# Substitutions in a minibinder against Tenacibaculum OsmC

The binder covered a mostly helical, lysine-rich surface of the osmotically inducible protein OsmC from Tenacibaculum, where an isoleucine, a leucine and a tyrosine offered nonpolar contact among the charges. All structures and effects on binding described here were computed rather than measured.

Target sequence: MNIELSNYNKHLVFEAKNQTGYSLLVGQTVDYTQVNAIRPMELMLVSLASCSSIDVVKILNKQKVVDFDYKVSIDASRVEDQIPSIFKEITITYSFDGEISSHKVKKATNLALEKYCSVAKIIEQTAKINYKVVLNKEEI

Starting binder, 66 residues: GPLENLLEAFDKVREEVGATDGELDVVFDVTLEAADKQPDGHFTEADANDPALIAELSERVRERLQ

Predicted structure:
């Protein structure tokens, strides 16, 4: 696994590129440049959300649960009295809209986050990870 | 990885049993329970390719469906 990072502008935005040539903008936005980027600590949350979501979708798809809308939101807090300030507590909300069994979505989400997500396994060494499942606008 | 090994075993058990879409919950539960009982809680690639294990899980699924 390899990534390369290079400056994107003469400020604090960088382009991260993987071995197959896909890229994203990371860093810190300077307002007058109008170039937006994902901040480093936000990128950790993006990694957590995407890694666990891949597993959620794989598990559901194997059980032929395929027709649903899906989104994830994350709220995180950082340790207040330490420098550098790392994540203290992270709450992930997995939201599903569709005609799906509540049992299937709860099980898939639990397995994905608690058992199979390697990003979660790394982050949980220093932060408490909680999650919620919302099905058709109702927490379950 | 461990998830792919579980899902491969799941596919093999599903095919051997001839499970319907409505029976997939049972196949998944049986497969997952067996993986949870492994020494580290995961199937290996060897487990997913072990015909004896697949046959045993298939029999458990058939019993649970009766």

The binder's first helix lay against target Asp55, Lys58, Ile59, Lys62 and Tyr116. Its second helix met target Ile59, Gln63, Lys64, Lys104, Lys107, Leu111 and Lys115, and the following loop reached target Lys115 and Tyr116. Each design substituted binder residues in the parent, the best design up to that point, and was compared with it.

## Leucine 3 to proline

This substitution was predicted to be harmful. Binder Leu3 had rested against target Asp55, Ile59 and Tyr116, whereas the variant could not be placed reliably. Proline probably reached less of that patch and may have distorted the start of the helix.

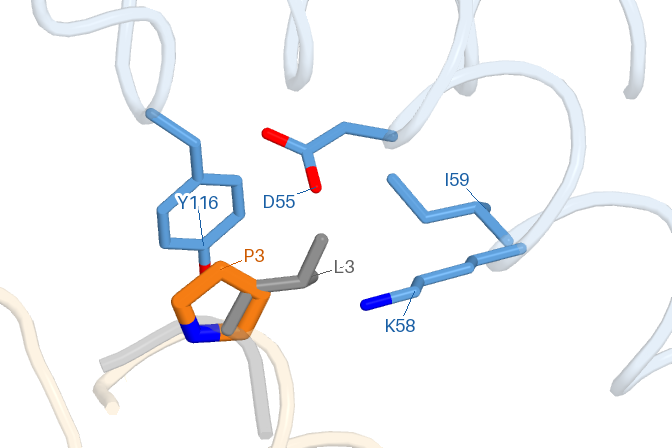
Leucine 3 to proline, with the old side chain gray, the new one orange, and target Asp55, Lys58, Ile59 and Tyr116 blue. These views use one predicted model apiece and draw its polar contacts as dashes; the discussion ignores those that don't recur across predictions.

## Leucine 7 to tryptophan

With tryptophan at position 7, the design was less likely to bind, by the model. Binder Leu7 had lain against target Lys58 and Lys62, whose hydrocarbon stems can support nonpolar packing. No dependable complex emerged, perhaps because the indole was too bulky there.

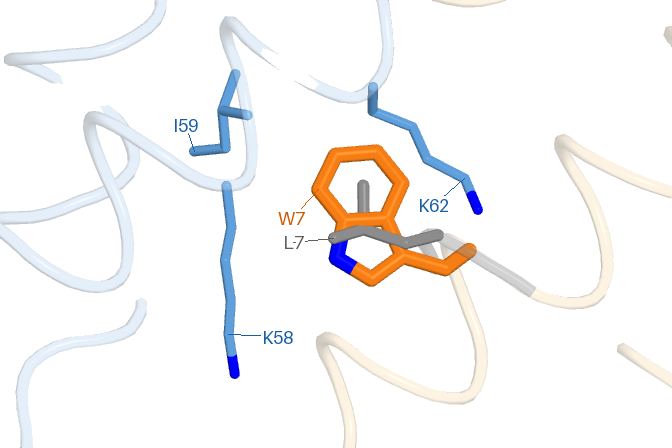
Leucine 7 to tryptophan, beside target Lys58, Ile59 and Lys62.

## Glutamate 4 to valine, leucine 7 to aspartate, aspartate 11 to leucine, aspartate 21 to leucine

Together these gave a large predicted loss. Binder Glu4, Asp11 and Asp21 had formed salt bridges with target Lys58, Lys62 and Lys64, respectively. Removing those acids while charging the packing site at position 7 probably spoiled the match, although the variant's position was uncertain.

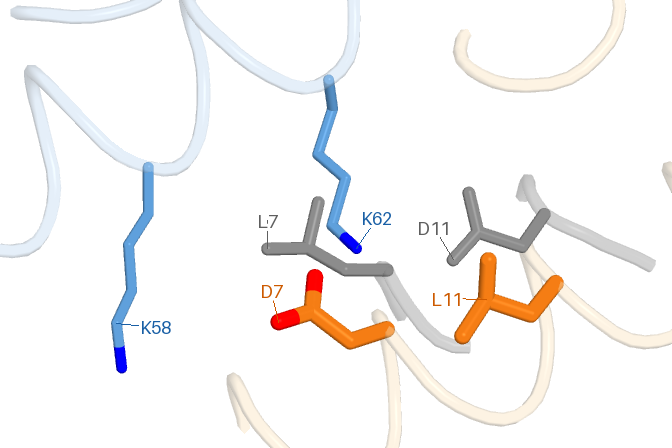
Leucine 7 to aspartate and aspartate 11 to leucine, near target Lys58 and Lys62.

## Glutamate 4 to aspartate

Shortening this acid was computed to be favorable, and the design became the parent. Both side chains formed a salt bridge with target Lys58, so that contact did not explain the gain. Aspartate, being less flexible, may have given up less freedom on pairing.

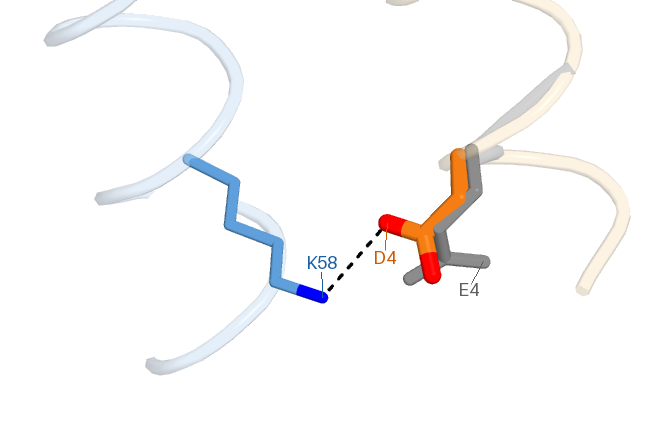
Glutamate 4 to aspartate, with target Lys58.

## Leucine 3 to isoleucine, aspartate 4 to glutamate, leucine 24 to aspartate, leucine 32 to phenylalanine

This design was far inferior by the score, and its binding geometry was unresolved. In the parent, Leu24 had contacted target Gln63 and Lys64, and Leu32 had met target Leu111. Altering these leucines and Leu3 may have disrupted packing, while the favorable Asp4 was also reversed.

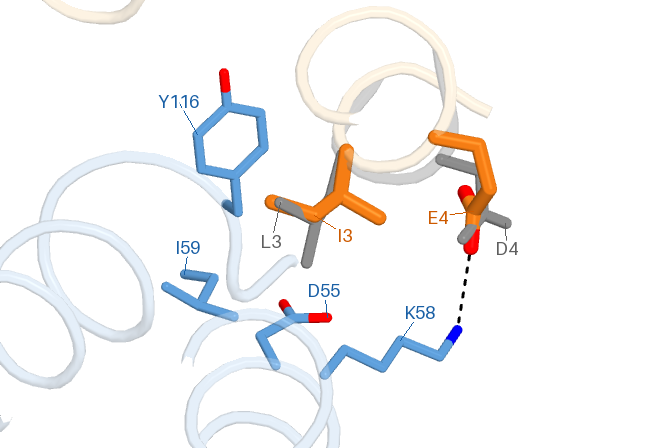
Leucine 3 to isoleucine and aspartate 4 to glutamate, beside target Asp55, Lys58, Ile59 and Tyr116.

## Proline 2 to phenylalanine, leucine 24 to asparagine, aspartate 36 to glutamine, histidine 42 to aspartate

The combination was predicted to be very harmful. Binder Pro2 and His42 had touched target Tyr116, Asp36 had paired with target Lys115, and Leu24 had covered target Gln63 and Lys64. Without a trustworthy structure, the loss could not be traced to any one site.

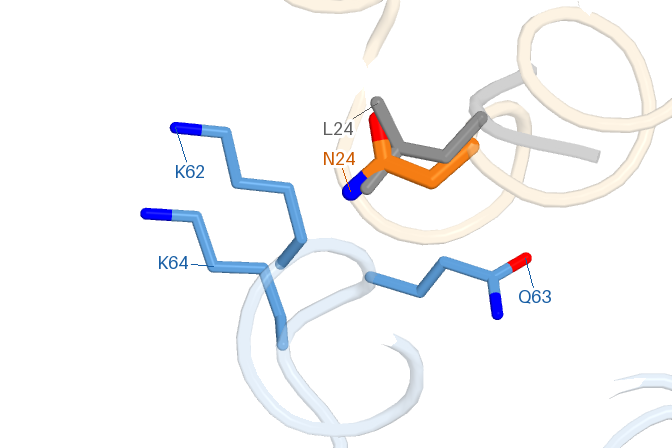
Leucine 24 to asparagine, near target Lys62, Gln63 and Lys64.

## Leucine 3 to glycine, aspartate 4 to glutamine, aspartate 25 to asparagine, leucine 32 to aspartate

A large predicted loss followed. Binder Gly3 only grazed target Tyr116, and the neutral Gln4 and Asn25 lost the salt bridges to target Lys58 and Lys104. The bridge from binder Asp21 to target Lys64 also disappeared. Binder Asp32 gained a bridge to target Lys107, apparently too little to compensate.

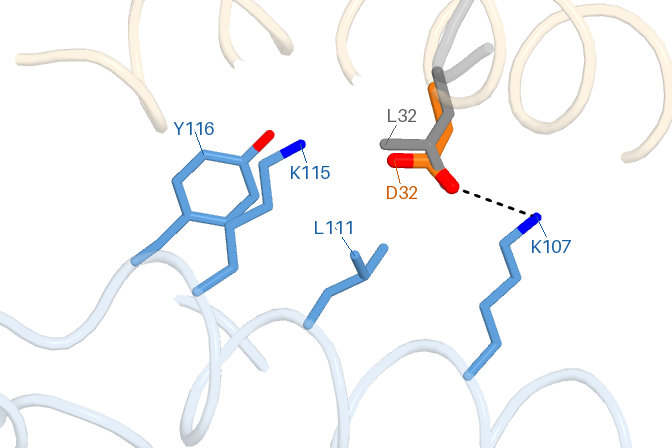
Leucine 32 to aspartate, among target Lys107, Leu111, Lys115 and Tyr116.

## Phenylalanine 28 to leucine, histidine 42 to tyrosine

This pair brought a predicted gain, and both were carried forward. Binder Tyr42 preserved the packing against target Lys115 and Tyr116 and added a hydrogen bond to the backbone of that lysine. Binder Leu28 touched only target Gln63, whereas phenylalanine had also reached Ile59, Lys107 and Leu111. Nearby, binder Asp25 exchanged its bridge to target Lys104 for a hydrogen bond to Gln63. The backbone bond may have offset the reduced packing, but neither substitution was tested alone.

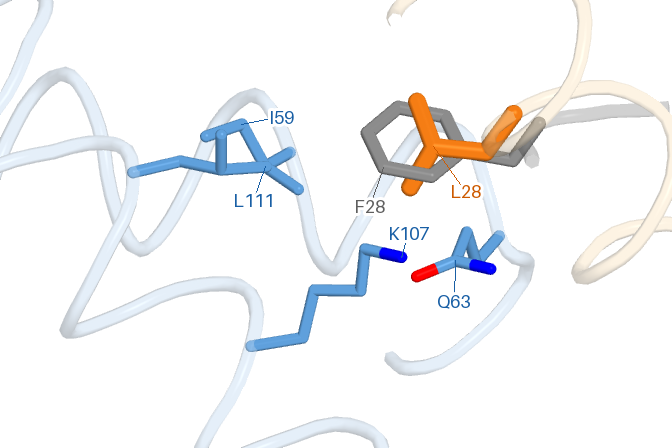
Phenylalanine 28 to leucine, with target Ile59, Gln63, Lys107 and Leu111.

## Threonine 31 to alanine, leucine 32 to aspartate, aspartate 36 to asparagine, leucine 57 to isoleucine

These substitutions were predicted to be helpful as a set, and all entered the parent. Binder position 32 traded nonpolar contact with target Leu111 for salt bridges to Lys107 and Lys115. Binder Asn36 held target Lys115 by a hydrogen bond in place of the former bridge, while positions 31 and 57 made no lasting target contact before or after.

An acid placed between the lysines plausibly suited this positive surface. However, its effect was not isolated, and the same aspartate had appeared in an earlier, much poorer design.

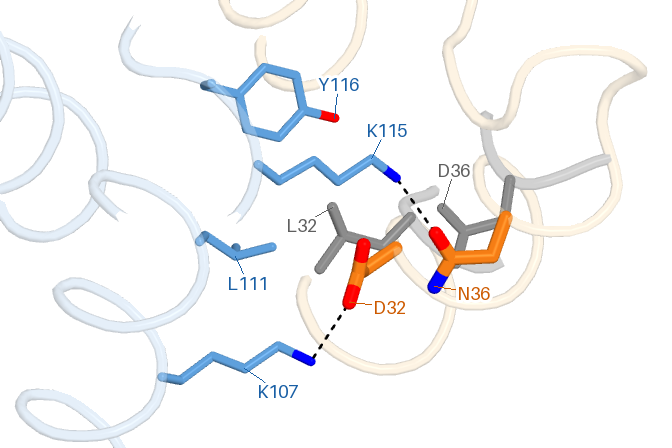
Leucine 32 to aspartate and aspartate 36 to asparagine, facing target Lys107, Leu111, Lys115 and Tyr116.

## Proline 2 to arginine, phenylalanine 10 to tryptophan, aspartate 21 to leucine, leucine 24 to tyrosine

By the model, this design was much less likely to bind. Binder Arg2 and Trp10 kept their predecessors' partners, but Leu21 could not form the salt bridge with target Lys64, and Tyr24 lost contact with that lysine. Binder Leu28 also left target Gln63. Lost charge pairing and crowding by larger rings may both have contributed.

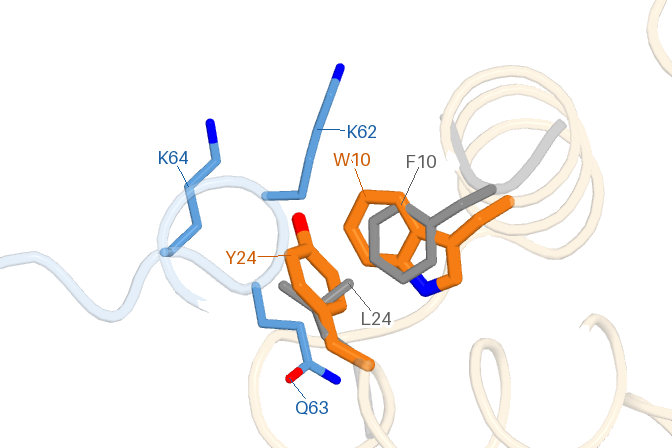
Leucine 24 to tyrosine and phenylalanine 10 to tryptophan, near target Lys62, Gln63 and Lys64.

## Leucine 3 to asparagine, aspartate 11 to tryptophan, leucine 24 to lysine, aspartate 25 to tyrosine

This set was computed to be strongly unfavorable, and no reliable placement was found. It made binder position 3 polar, removed the acid paired with target Lys62, and put a positive charge where leucine had touched target Lys64. Poorer packing and charge repulsion were plausible causes.

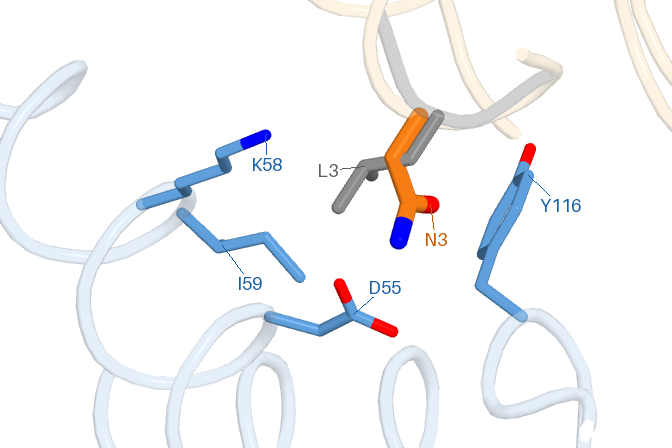
Leucine 3 to asparagine, overlaid on the parent's pose, with target Asp55, Lys58, Ile59 and Tyr116.

## Aspartate 11 to glutamine, aspartate 21 to glutamate, aspartate 29 to leucine, aspartate 32 to glutamate

Replacing these aspartates produced a large predicted loss. Binder Gln11 offered target Lys62 only a hydrogen bond, and Leu29 lost the links to target His103 and Lys107. Charge alone did not preserve the bridges: binder Glu21 merely touched target Lys64, and Glu32 kept target Lys115 but lost Lys107, although it gained a hydrogen bond to target Tyr116. Side-chain length therefore seemed to matter too.

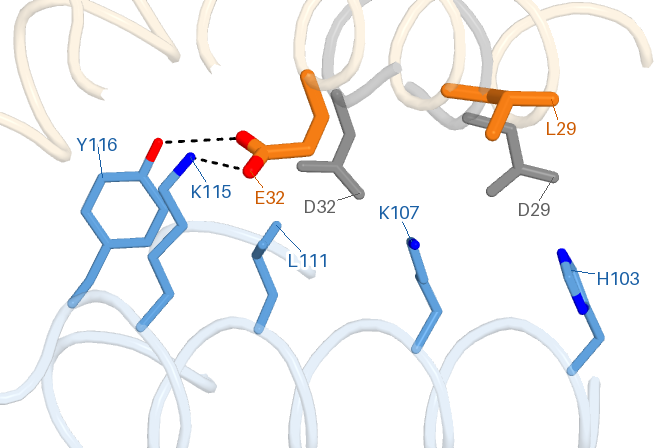
Aspartate 32 to glutamate and aspartate 29 to leucine, with target His103, Lys107, Leu111, Lys115 and Tyr116.

## Leucine 6 to valine, leucine 28 to isoleucine, aspartate 29 to glutamate, asparagine 36 to aspartate

Although chemically conservative, this design was far inferior by the score. Binder Val6 scarcely reached target Tyr116, and Ile28 only brushed target Gln63 and Leu111, both contacted by Leu28 in this parent. Binder Glu29 lost the bridge to target Lys107, while Asp36 regained one to target Lys115. The beta-branched residues may have filled their sites less well than leucine.

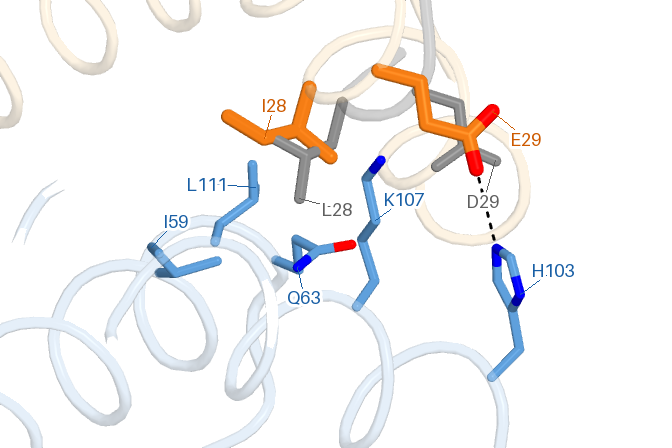
Leucine 28 to isoleucine and aspartate 29 to glutamate, beside target Ile59, Gln63, His103, Lys107 and Leu111.

## Glutamate 56 to glutamine

This substitution was predicted to be harmless, but brought no clear gain and was not kept. Binder position 56, on the fourth helix, made no persistent target contact with either side chain.

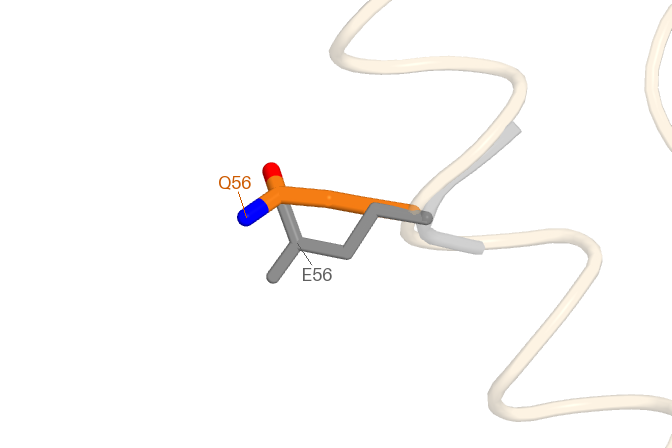
Glutamate 56 to glutamine, with no target residue near enough to draw.

## Leucine 3 to threonine, glycine 41 to alanine

The pair was computed to be unfavorable. Binder Thr3 formed a hydrogen bond with target Asp55 but gave up Lys58, Ile59 and Tyr116. Because binder Ala41 retained the backbone hydrogen bond to target Lys115, lost packing at position 3 was a plausible cause, though alanine could also have carried a cost.

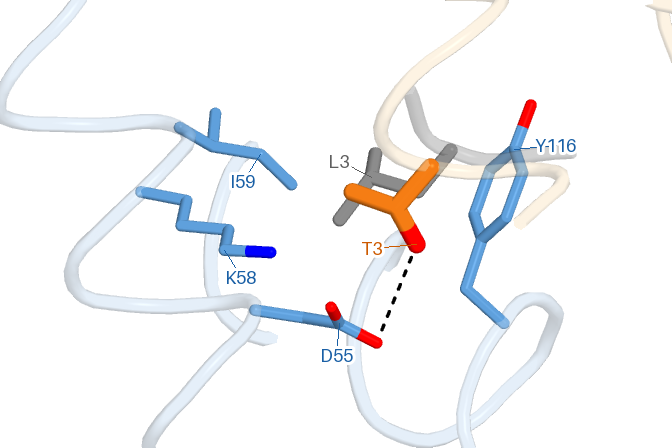
Leucine 3 to threonine, among target Asp55, Lys58, Ile59 and Tyr116.

## Aspartate 32 to methionine, tyrosine 42 to glutamine

These substitutions were predicted to be very harmful. Binder Met32 lay against target Leu111, Lys115 and Tyr116 but could form no salt bridges. Binder Gln42 hardly met target Lys115, losing both the bond to its backbone and the contact with Tyr116. The added nonpolar contact apparently did not replace these interactions.

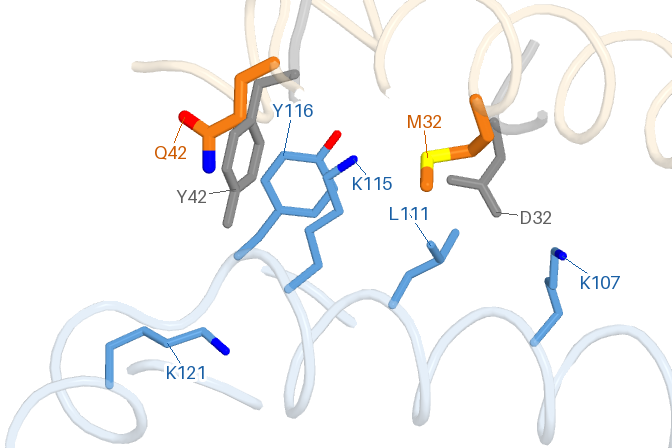
Aspartate 32 to methionine and tyrosine 42 to glutamine, near target Lys107, Leu111, Lys115, Tyr116 and Lys121.

## The final design and the preferences of the surface

The best design was far superior to the start by the score, with a confidently predicted interface. It combined glutamate 4 to aspartate, phenylalanine 28 to leucine, threonine 31 to alanine, leucine 32 to aspartate, aspartate 36 to asparagine, histidine 42 to tyrosine and leucine 57 to isoleucine.

Final sequence: GPLDNLLEAFDKVREEVGATDGELDVVLDVADEAANKQPDGYFTEADANDPALIAEISERVRERLQ

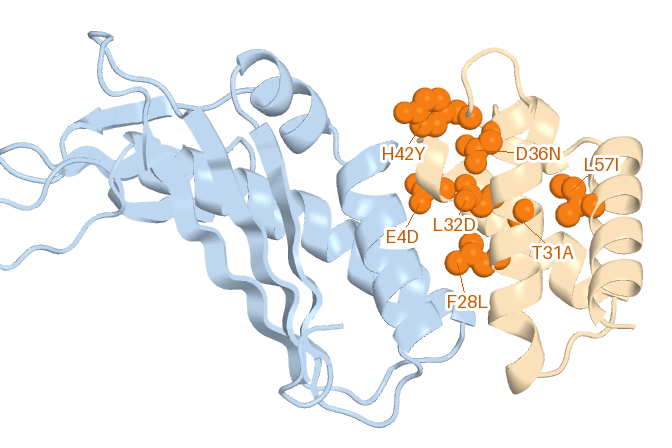
The final complex, with the target pale blue, the binder pale orange and side chains that differ from the start as orange spheres.

The predictions favored short acids matched to the target's lysines: binder Asp4 with target Lys58, Asp11 with Lys62, Asp21 with Lys64, Asp29 with Lys107, and Asp32 between Lys107 and Lys115. They also favored nonpolar packing, through leucines at binder positions 3, 6, 7, 24 and 28, together with Pro2 and Phe10. Around target Lys115, the preferred arrangement drew hydrogen bonds from binder Asn36, the Gly41 backbone and Tyr42, which also lay against target Tyr116.

The predictions disfavored designs that neutralized or lengthened the paired aspartates, or that gave those leucine sites polar, beta-branched or bulky aromatic side chains. Since most substitutions came in groups, the firmest single-residue preferences were for aspartate over glutamate at binder position 4, and against proline at 3 and tryptophan at 7.